Side chains at the interface between a minibinder and a bacterial thioesterase domain-containing protein

The starting design is a 67-residue minibinder that lays two helices across strands and loops of its target, a bacterial thioesterase domain-containing protein. All structures and binding effects here are model predictions, not experimental findings.

Target sequence: MNDQQHFMRLERMYLSAPYNQQLYHNNTIKVTREQAIITTEVMEKHFHGAGAMHGSVYFKLLDDAAFFAVNSIIKDYMVYTVSFNVNLLRPVGTGIIKSVGMVKHQARNRLVAEANLYDQEGKLAACGTGNFMRSPLKLGEMPEYTRELSDEG

Starting design: GPLTPAEEARLKKIIRQFARVFVKDSDEEAVDQVQRYLDNQDLTEGQKRQAIRDLLALLAEFRAAQQ

Computed backbone of the complex, before any changes:
Amino acid sequence: MNDQQHFMRLERMYLSAPYNQQLYHNNTIKVTREQAIITTEVMEKHFHGAGAMHGSVYFKLLDDAAFFAVNSIIKDYMVYTVSFNVNLLRPVGTGIIKSVGMVKHQARNRLVAEANLYDQEGKLAACGTGNFMRSPLKLGEMPEYTRELSDEG
Amino acid sequence: GPLTPAEEARLKKIIRQFARVFVKDSDEEAVDQVQRYLDNQDLTEGQKRQAIRDLLALLAEFRAAQQ
Repeated sequence: MNDQQHFMRLERMYLSAPYNQQLYHNNTIKVTREQAIITTEVMEKHFHGAGAMHGSVYFKLLDDAAFFAVNSIIKDYMVYTVSFNVNLLRPVGTGIIKSVGMVKHQARNRLVAEANLYDQEGKLAACGTGNFMRSPLKLGEMPEYTRELSDEG
Repeated sequence: GPLTPAEEARLKKIIRQFARVFVKDSDEEAVDQVQRYLDNQDLTEGQKRQAIRDLLALLAEFRAAQQ
């Protein structure tokens, strides 16, 4: 499987995941070698009681972008997040936001990636660094990864 | 088919927000990501092309305002 096919299958897996389809809207993802860029539309349903984006959504978007950046260079297994440190820098309201994940270090048993989250005005709203490892879950056994790219029925 | 006024206003708002989040990225990166959004919307090819033209104009506007 070439890199472009791997990236497209990762993108489809992200976009078809029930969590992403049911709880988030207008999602986009682009995976390239060592990088992933995710956009999503923040809505009031994502708010905590004080009327701004819930802290869990920051983590979700940062972790997802870093996760897929790491999996861009791992073609045989899904990775999993071992730990992730998040710095929340400013509150976020409704609208389109962007998370960018980038691989920082690769070793056999440890991958490190960071991510930046930009708010609706393009300002840095959060950043983080995560540690990842290969999981025992084979990408070749994941239905949304393995189905043919032209098979949409 | 043609967009209703509400649909048109919403699309314009979303394209403006995309321009804001991609203001520091290249035109190529912005267009590629926004095209992925547009391809998942019920839009004609002409509507998508116009949205991309609007995006590029906004990026130029926002980059000029940041200097």

On the binder's first helix, I14, F18, V21 and F22 cover a patch formed by target I96, I37, T39 and K98, while Q17 hydrogen-bonds to the backbone of I96. The second helix runs beside target N26 to K30. Binder R10, D25, D32 and R36 form salt bridges with target E41, K98, K30 and E11, respectively. Each round alters the current lead, initially this design.

We need a binder at least as good as the current lead. Does the Q17I, R20Q, Q33T variant clear that bar?

Result: No, it is predicted to fall far short. Isoleucine at 17 cannot make glutamine's hydrogen bond to target I96. On the second helix, the shorter threonine gives up hydrogen bonds to target T28 and I37 and only grazes the surface. Binder position 20 still touches target E121. The lost bonds may matter, but no single replacement can be blamed.

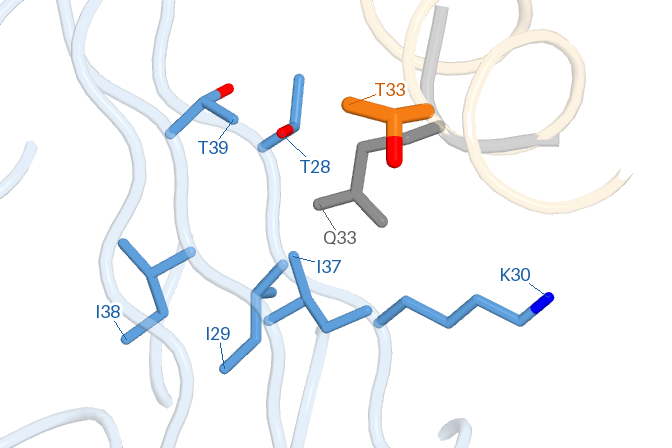
Q33T near target T28, I37 and T39, with the old side chain gray, the new one orange and target residues blue. These views use one predicted model apiece and draw its polar contacts as dashes; the text goes by what most predictions agree on, which may be fewer bonds.

What is the expected binding outcome of F18D, D25Q and R36K?

Result: Probably greatly diminished binding. The variant cannot be placed reliably, so we can only reason from the old contacts. Aspartate puts charge where binder F18 met the hydrophobic target I96, glutamine removes the loop's charge opposite target K98, and lysine may not reproduce arginine's links to target E11 and I29.

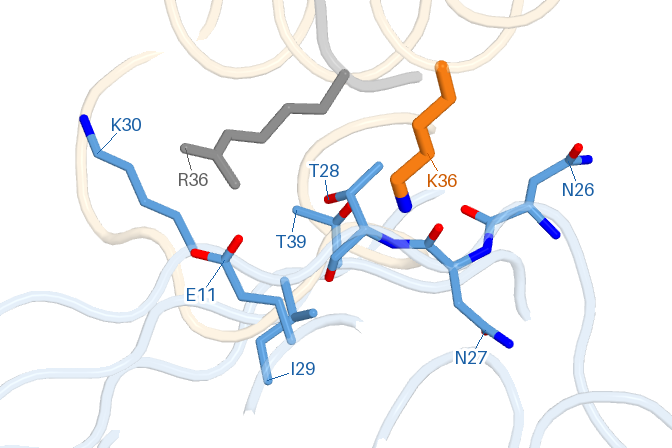
R36K overlaid on the earlier design's pose, near target E11, I29 and K30.

If the Q17E, F18M, D39E variant were made, would it lose grip on the target?

Result: No, its predicted grip stays about the same. Binder E17 keeps the hydrogen bond to target I96, M18 preserves the packing against target T39 and I96, and position 39 makes no lasting contact. E17 lies near the like-charged target E41, a cost perhaps offset by a new salt bridge from binder K13 to that residue. The starting design remains the current lead.

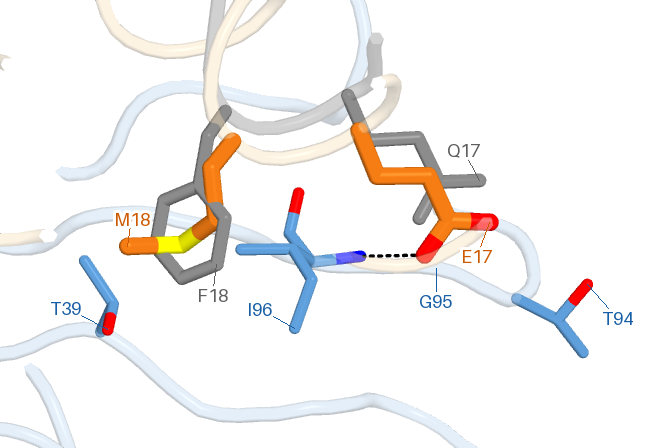
Q17E and F18M beside target T39, G95 and I96.

Which better describes the R10H, F18D, D32F variant: a stronger binder than the current lead, or a weaker one?

Result: A much weaker one in the prediction, with no dependable bound arrangement. Likely causes are the removal of charged partners for target E41 and K30 and, again, an aspartate facing target I96.

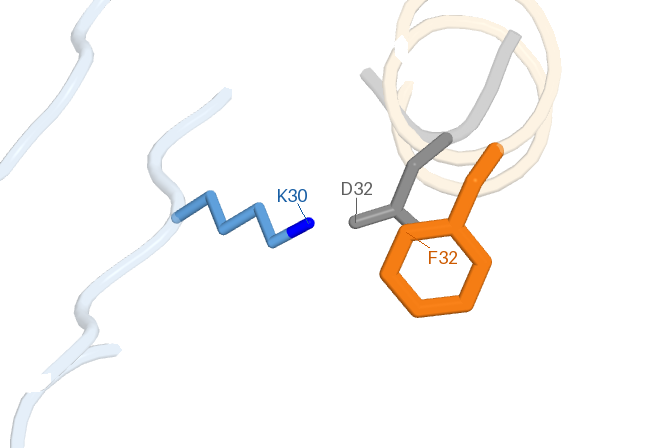
D32F overlaid on the earlier design's pose, beside target K30.

Does V21L clear the bar set by the current lead?

Result: Yes, it is predicted to surpass it and is carried forward. On the first helix, leucine keeps valine's contacts with target I96 and K98 and also reaches I97 and Y118. The longer hydrophobic side chain probably fills this spot better. Elsewhere, binder E29 gains a salt bridge to target K30, while binder Q33 loses its hold on target T28 and I37.

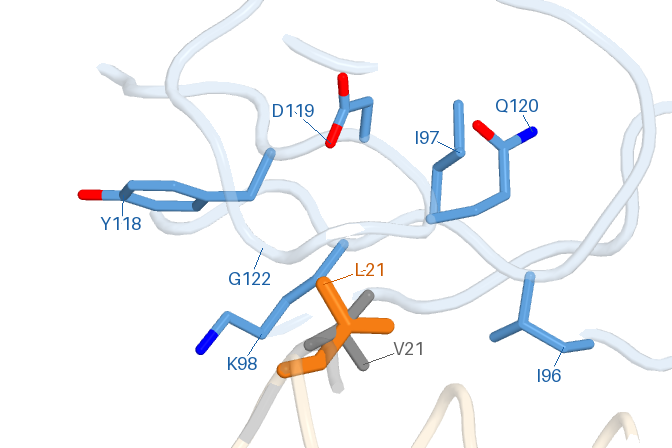
V21L among target I96, I97, K98 and Y118.

What should we expect of Q33V?

Result: Probably improved binding, and this variant becomes the current lead. Both side chains rest against target K30, so that contact does not explain the gain. With glutamine's hydrogen bonds already gone, a compact nonpolar residue may better suit the lysine's hydrocarbon stem. Binder E29 also settles against target I37.

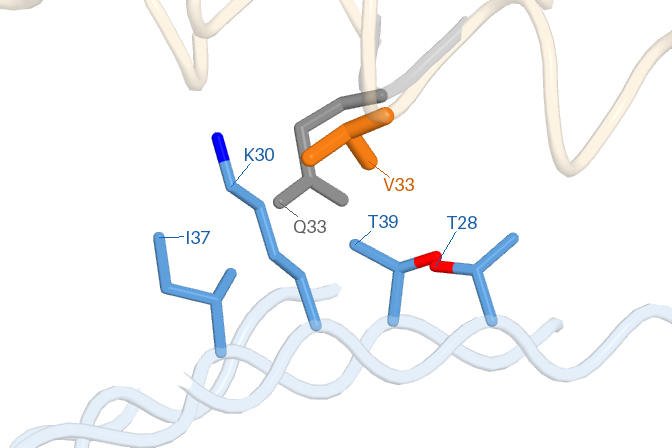
Q33V near target T28, K30 and I37.

Would R20S loosen the binder's grip?

Result: No, the modelled grip is about the same, and the current lead stands. Serine touches the target's loop residue E121 as arginine did, suggesting that a long side chain is unnecessary here. Binder F22 loses contact with target I37 and T39 at no evident cost.

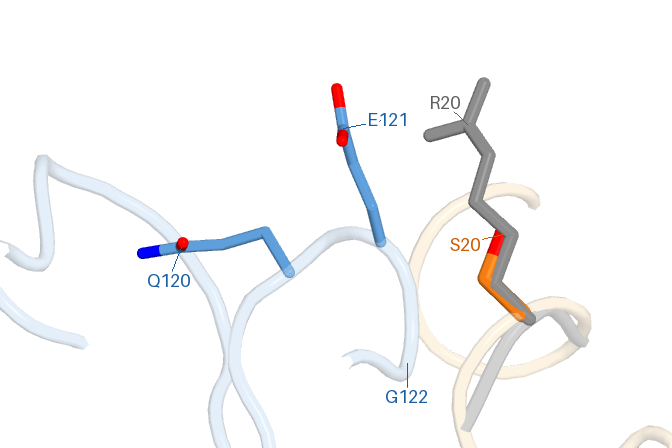
R20S beside target Q120, E121 and G122.

Is the R20K variant a stronger binder than the current lead, or a weaker one?

Result: Neither; it is predicted to bind about equally, so arginine stays. Lysine adds a salt bridge to target E121, but such pairs often yield little when water competes for both charges.

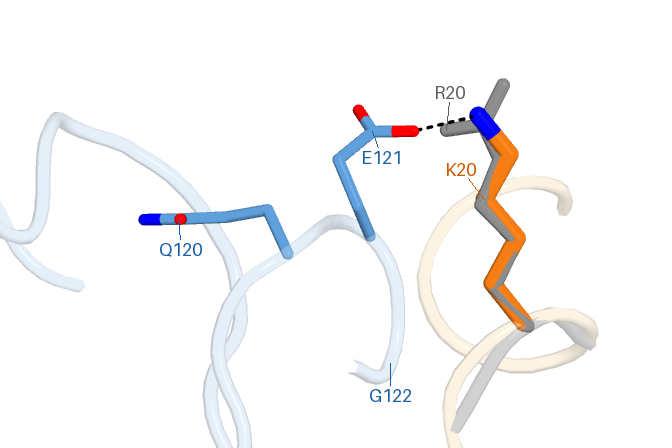
R20K beside target Q120, E121 and G122.

Is the R10Y, E29S, R36D variant at least as good as the current lead?

Result: No, it is computed to fall far short, and its position on the target is uncertain. The arginines that paired with target E41 and E11 are gone, as is the glutamate that touched target I37. Aspartate at 36 may also repel target E11.

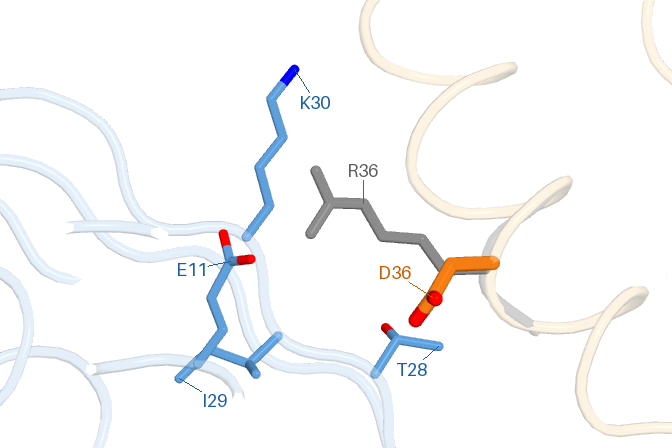
R36D overlaid on the earlier design's pose, near target E11, T28 and K30.

What is the expected outcome of Q17E, F18M and K24G?

Result: Probably diminished binding. Binder E17 still hydrogen-bonds to target I96, M18 still covers target T39 and I96, and loop position 24 has no stable contact before or after, so the contacts offer little explanation. Q17E and F18M were tolerated earlier alongside D39E. Glycine may make the loop too flexible, but the rest of the design has changed too.

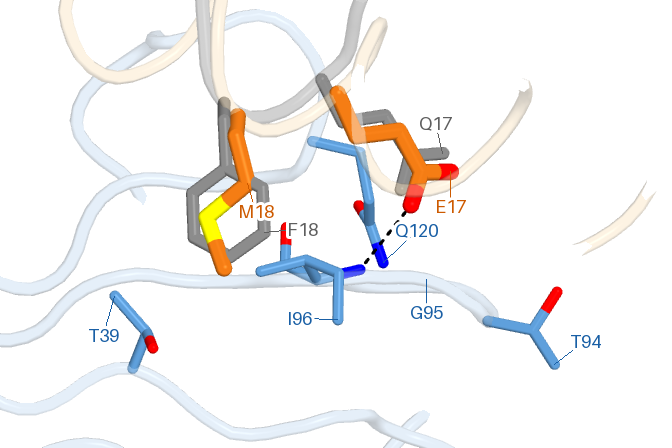
Q17E and F18M near target T39, I96 and Q120.

If E29T, V34F and N40Q were made together, would the binder lose grip?

Result: No, its grip is predicted to tighten, and all three second-helix replacements are kept. Binder Q40 reaches target N26 and hydrogen-bonds to the backbone of target N27, where the shorter asparagine made no lasting contact. Position 29 shifts from target I37 to K30, position 34 stays off the interface, and binder F18 loses touch with target T39. The new hydrogen bond is a plausible contributor, though its effect is not isolated.

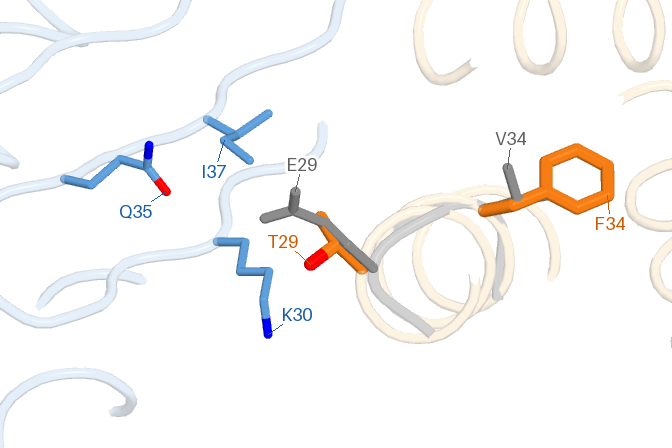
E29T and V34F with target K30, Q35 and I37.

Does L21Y make a stronger binder or a weaker one?

Result: A far weaker one, by prediction. Tyrosine hydrogen-bonds to the backbone of target I96 and D119 and spreads onto Q120 and G122, but loses leucine's contact with target Y118. Binder Q17 also parts from target Q120, and binder F22 from target T39. The ring may be too bulky, gaining contacts while unsettling its neighbours.

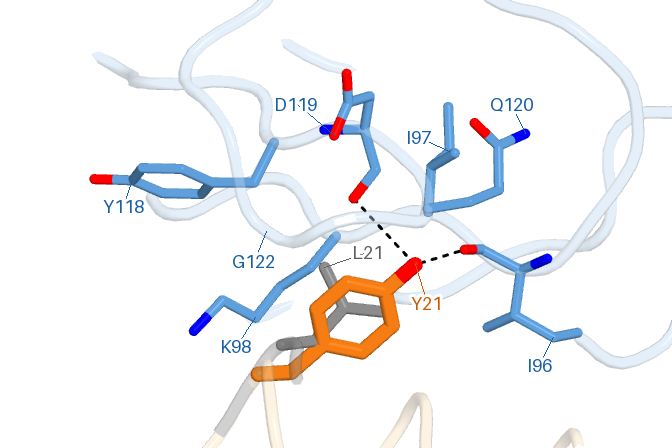
L21Y among target I96, Y118, D119 and G122.

Does the Q17L variant match or beat the current lead?

Result: No, it is predicted to fall short. Leucine still touches target Q120 but cannot hydrogen-bond to the backbone of target I96. Since this is the only replacement, it suggests that the bond is worth keeping.

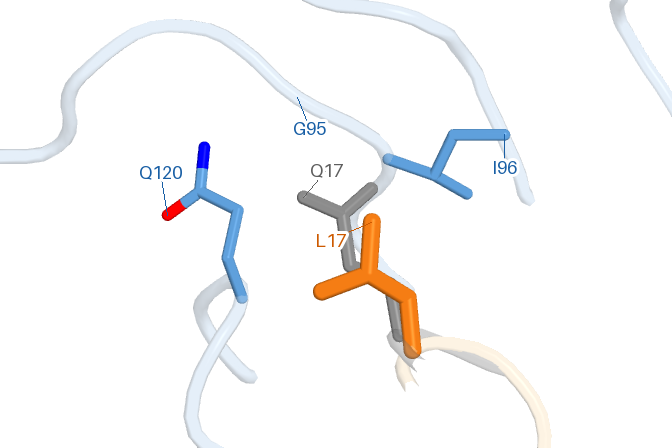
Q17L beside target G95, I96 and Q120.

What binding outcome should we expect from Q17N, F22E and D32Q?

Result: Probably diminished binding. Binder N17 retains the hydrogen bond to target I96 and adds one to the backbone of target Q120. However, E22 only brushes target K98, abandoning phenylalanine's packing on target I37 and T39, and Q32 trades a salt bridge with target K30 for a hydrogen bond. Either loss could contribute.

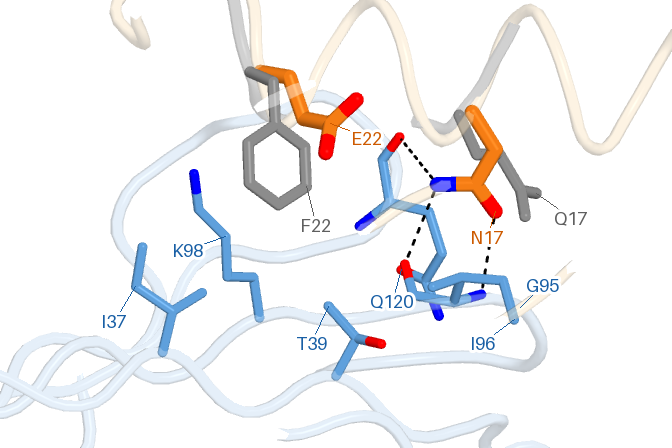
Q17N and F22E near target I37, I96, K98 and Q120.

Would the Q17H, F22Y, R36G variant lose grip?

Result: Yes, its predicted grip loosens greatly, leaving no trustworthy placement. Glycine removes the side chain that linked target E11, T28, I29 and K30, and may destabilize the second helix. Histidine facing target I96 and an added hydroxyl near target I37 could also play a part.

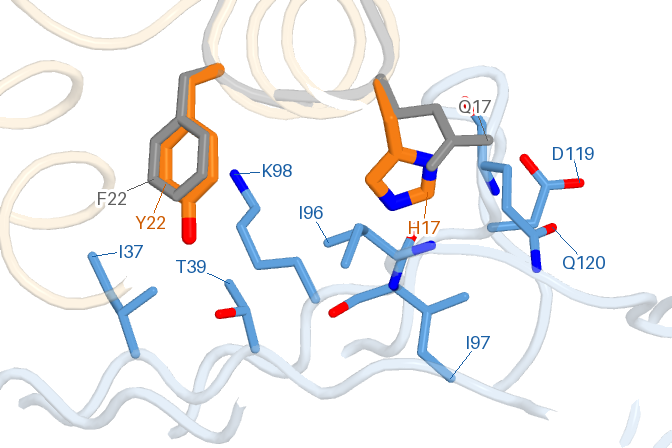
Q17H and F22Y overlaid on the earlier design's pose, near target I37, I96 and K98.

Which better describes the F22P variant: stronger than the current lead, or weaker?

Result: Much weaker, as modelled. Proline scarcely reaches target K98 and leaves target I37 and T39 uncovered. Lacking a backbone amide hydrogen, it may also distort the first helix, which would explain why binder I14 leaves target I96 and binder L21 leaves target Y118.

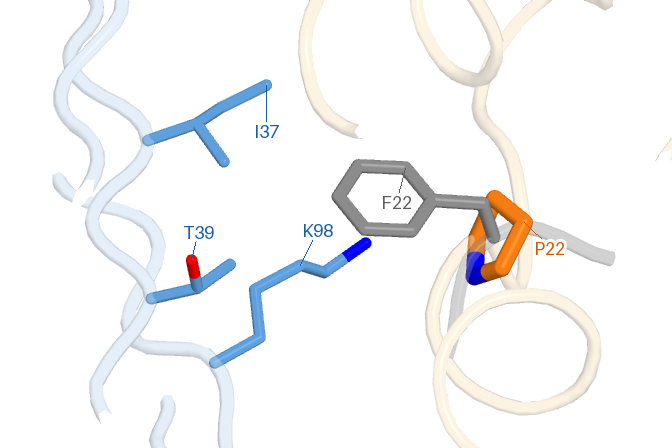
F22P beside target I37, T39 and K98.

The best design overall carries V21L, E29T, Q33V, V34F and N40Q, and is predicted to bind far better than the start.

Final design: GPLTPAEEARLKKIIRQFARLFVKDSDETAVDVFQRYLDQQDLTEGQKRQAIRDLLALLAEFRAAQQ

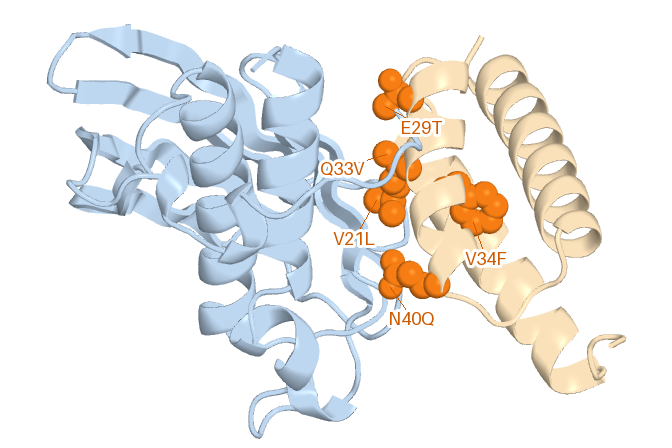
The final complex, with the target pale blue, the binder pale orange and side chains that differ from the start as orange spheres.

What, then, does this target want? On the binder's first helix, the predictions favor hydrophobic cover for target I96 to K98 and I37, supplied by I14, F18, F22 and a leucine at 21, which does better than valine or tyrosine. They also favor a side chain at 17 that can hydrogen-bond to the backbone of target I96, while position 20 accepts arginine, lysine or serine.

On the second helix, they favor valine at 33 against target K30, and T29, F34 and Q40 as a group. The salt bridges from binder R10, D25, D32 and R36 appear worth preserving, although these residues were only changed in combinations. The predictions argue against acidic residues at 18 or 22, tyrosine at 21, leucine at 17 and proline at 22.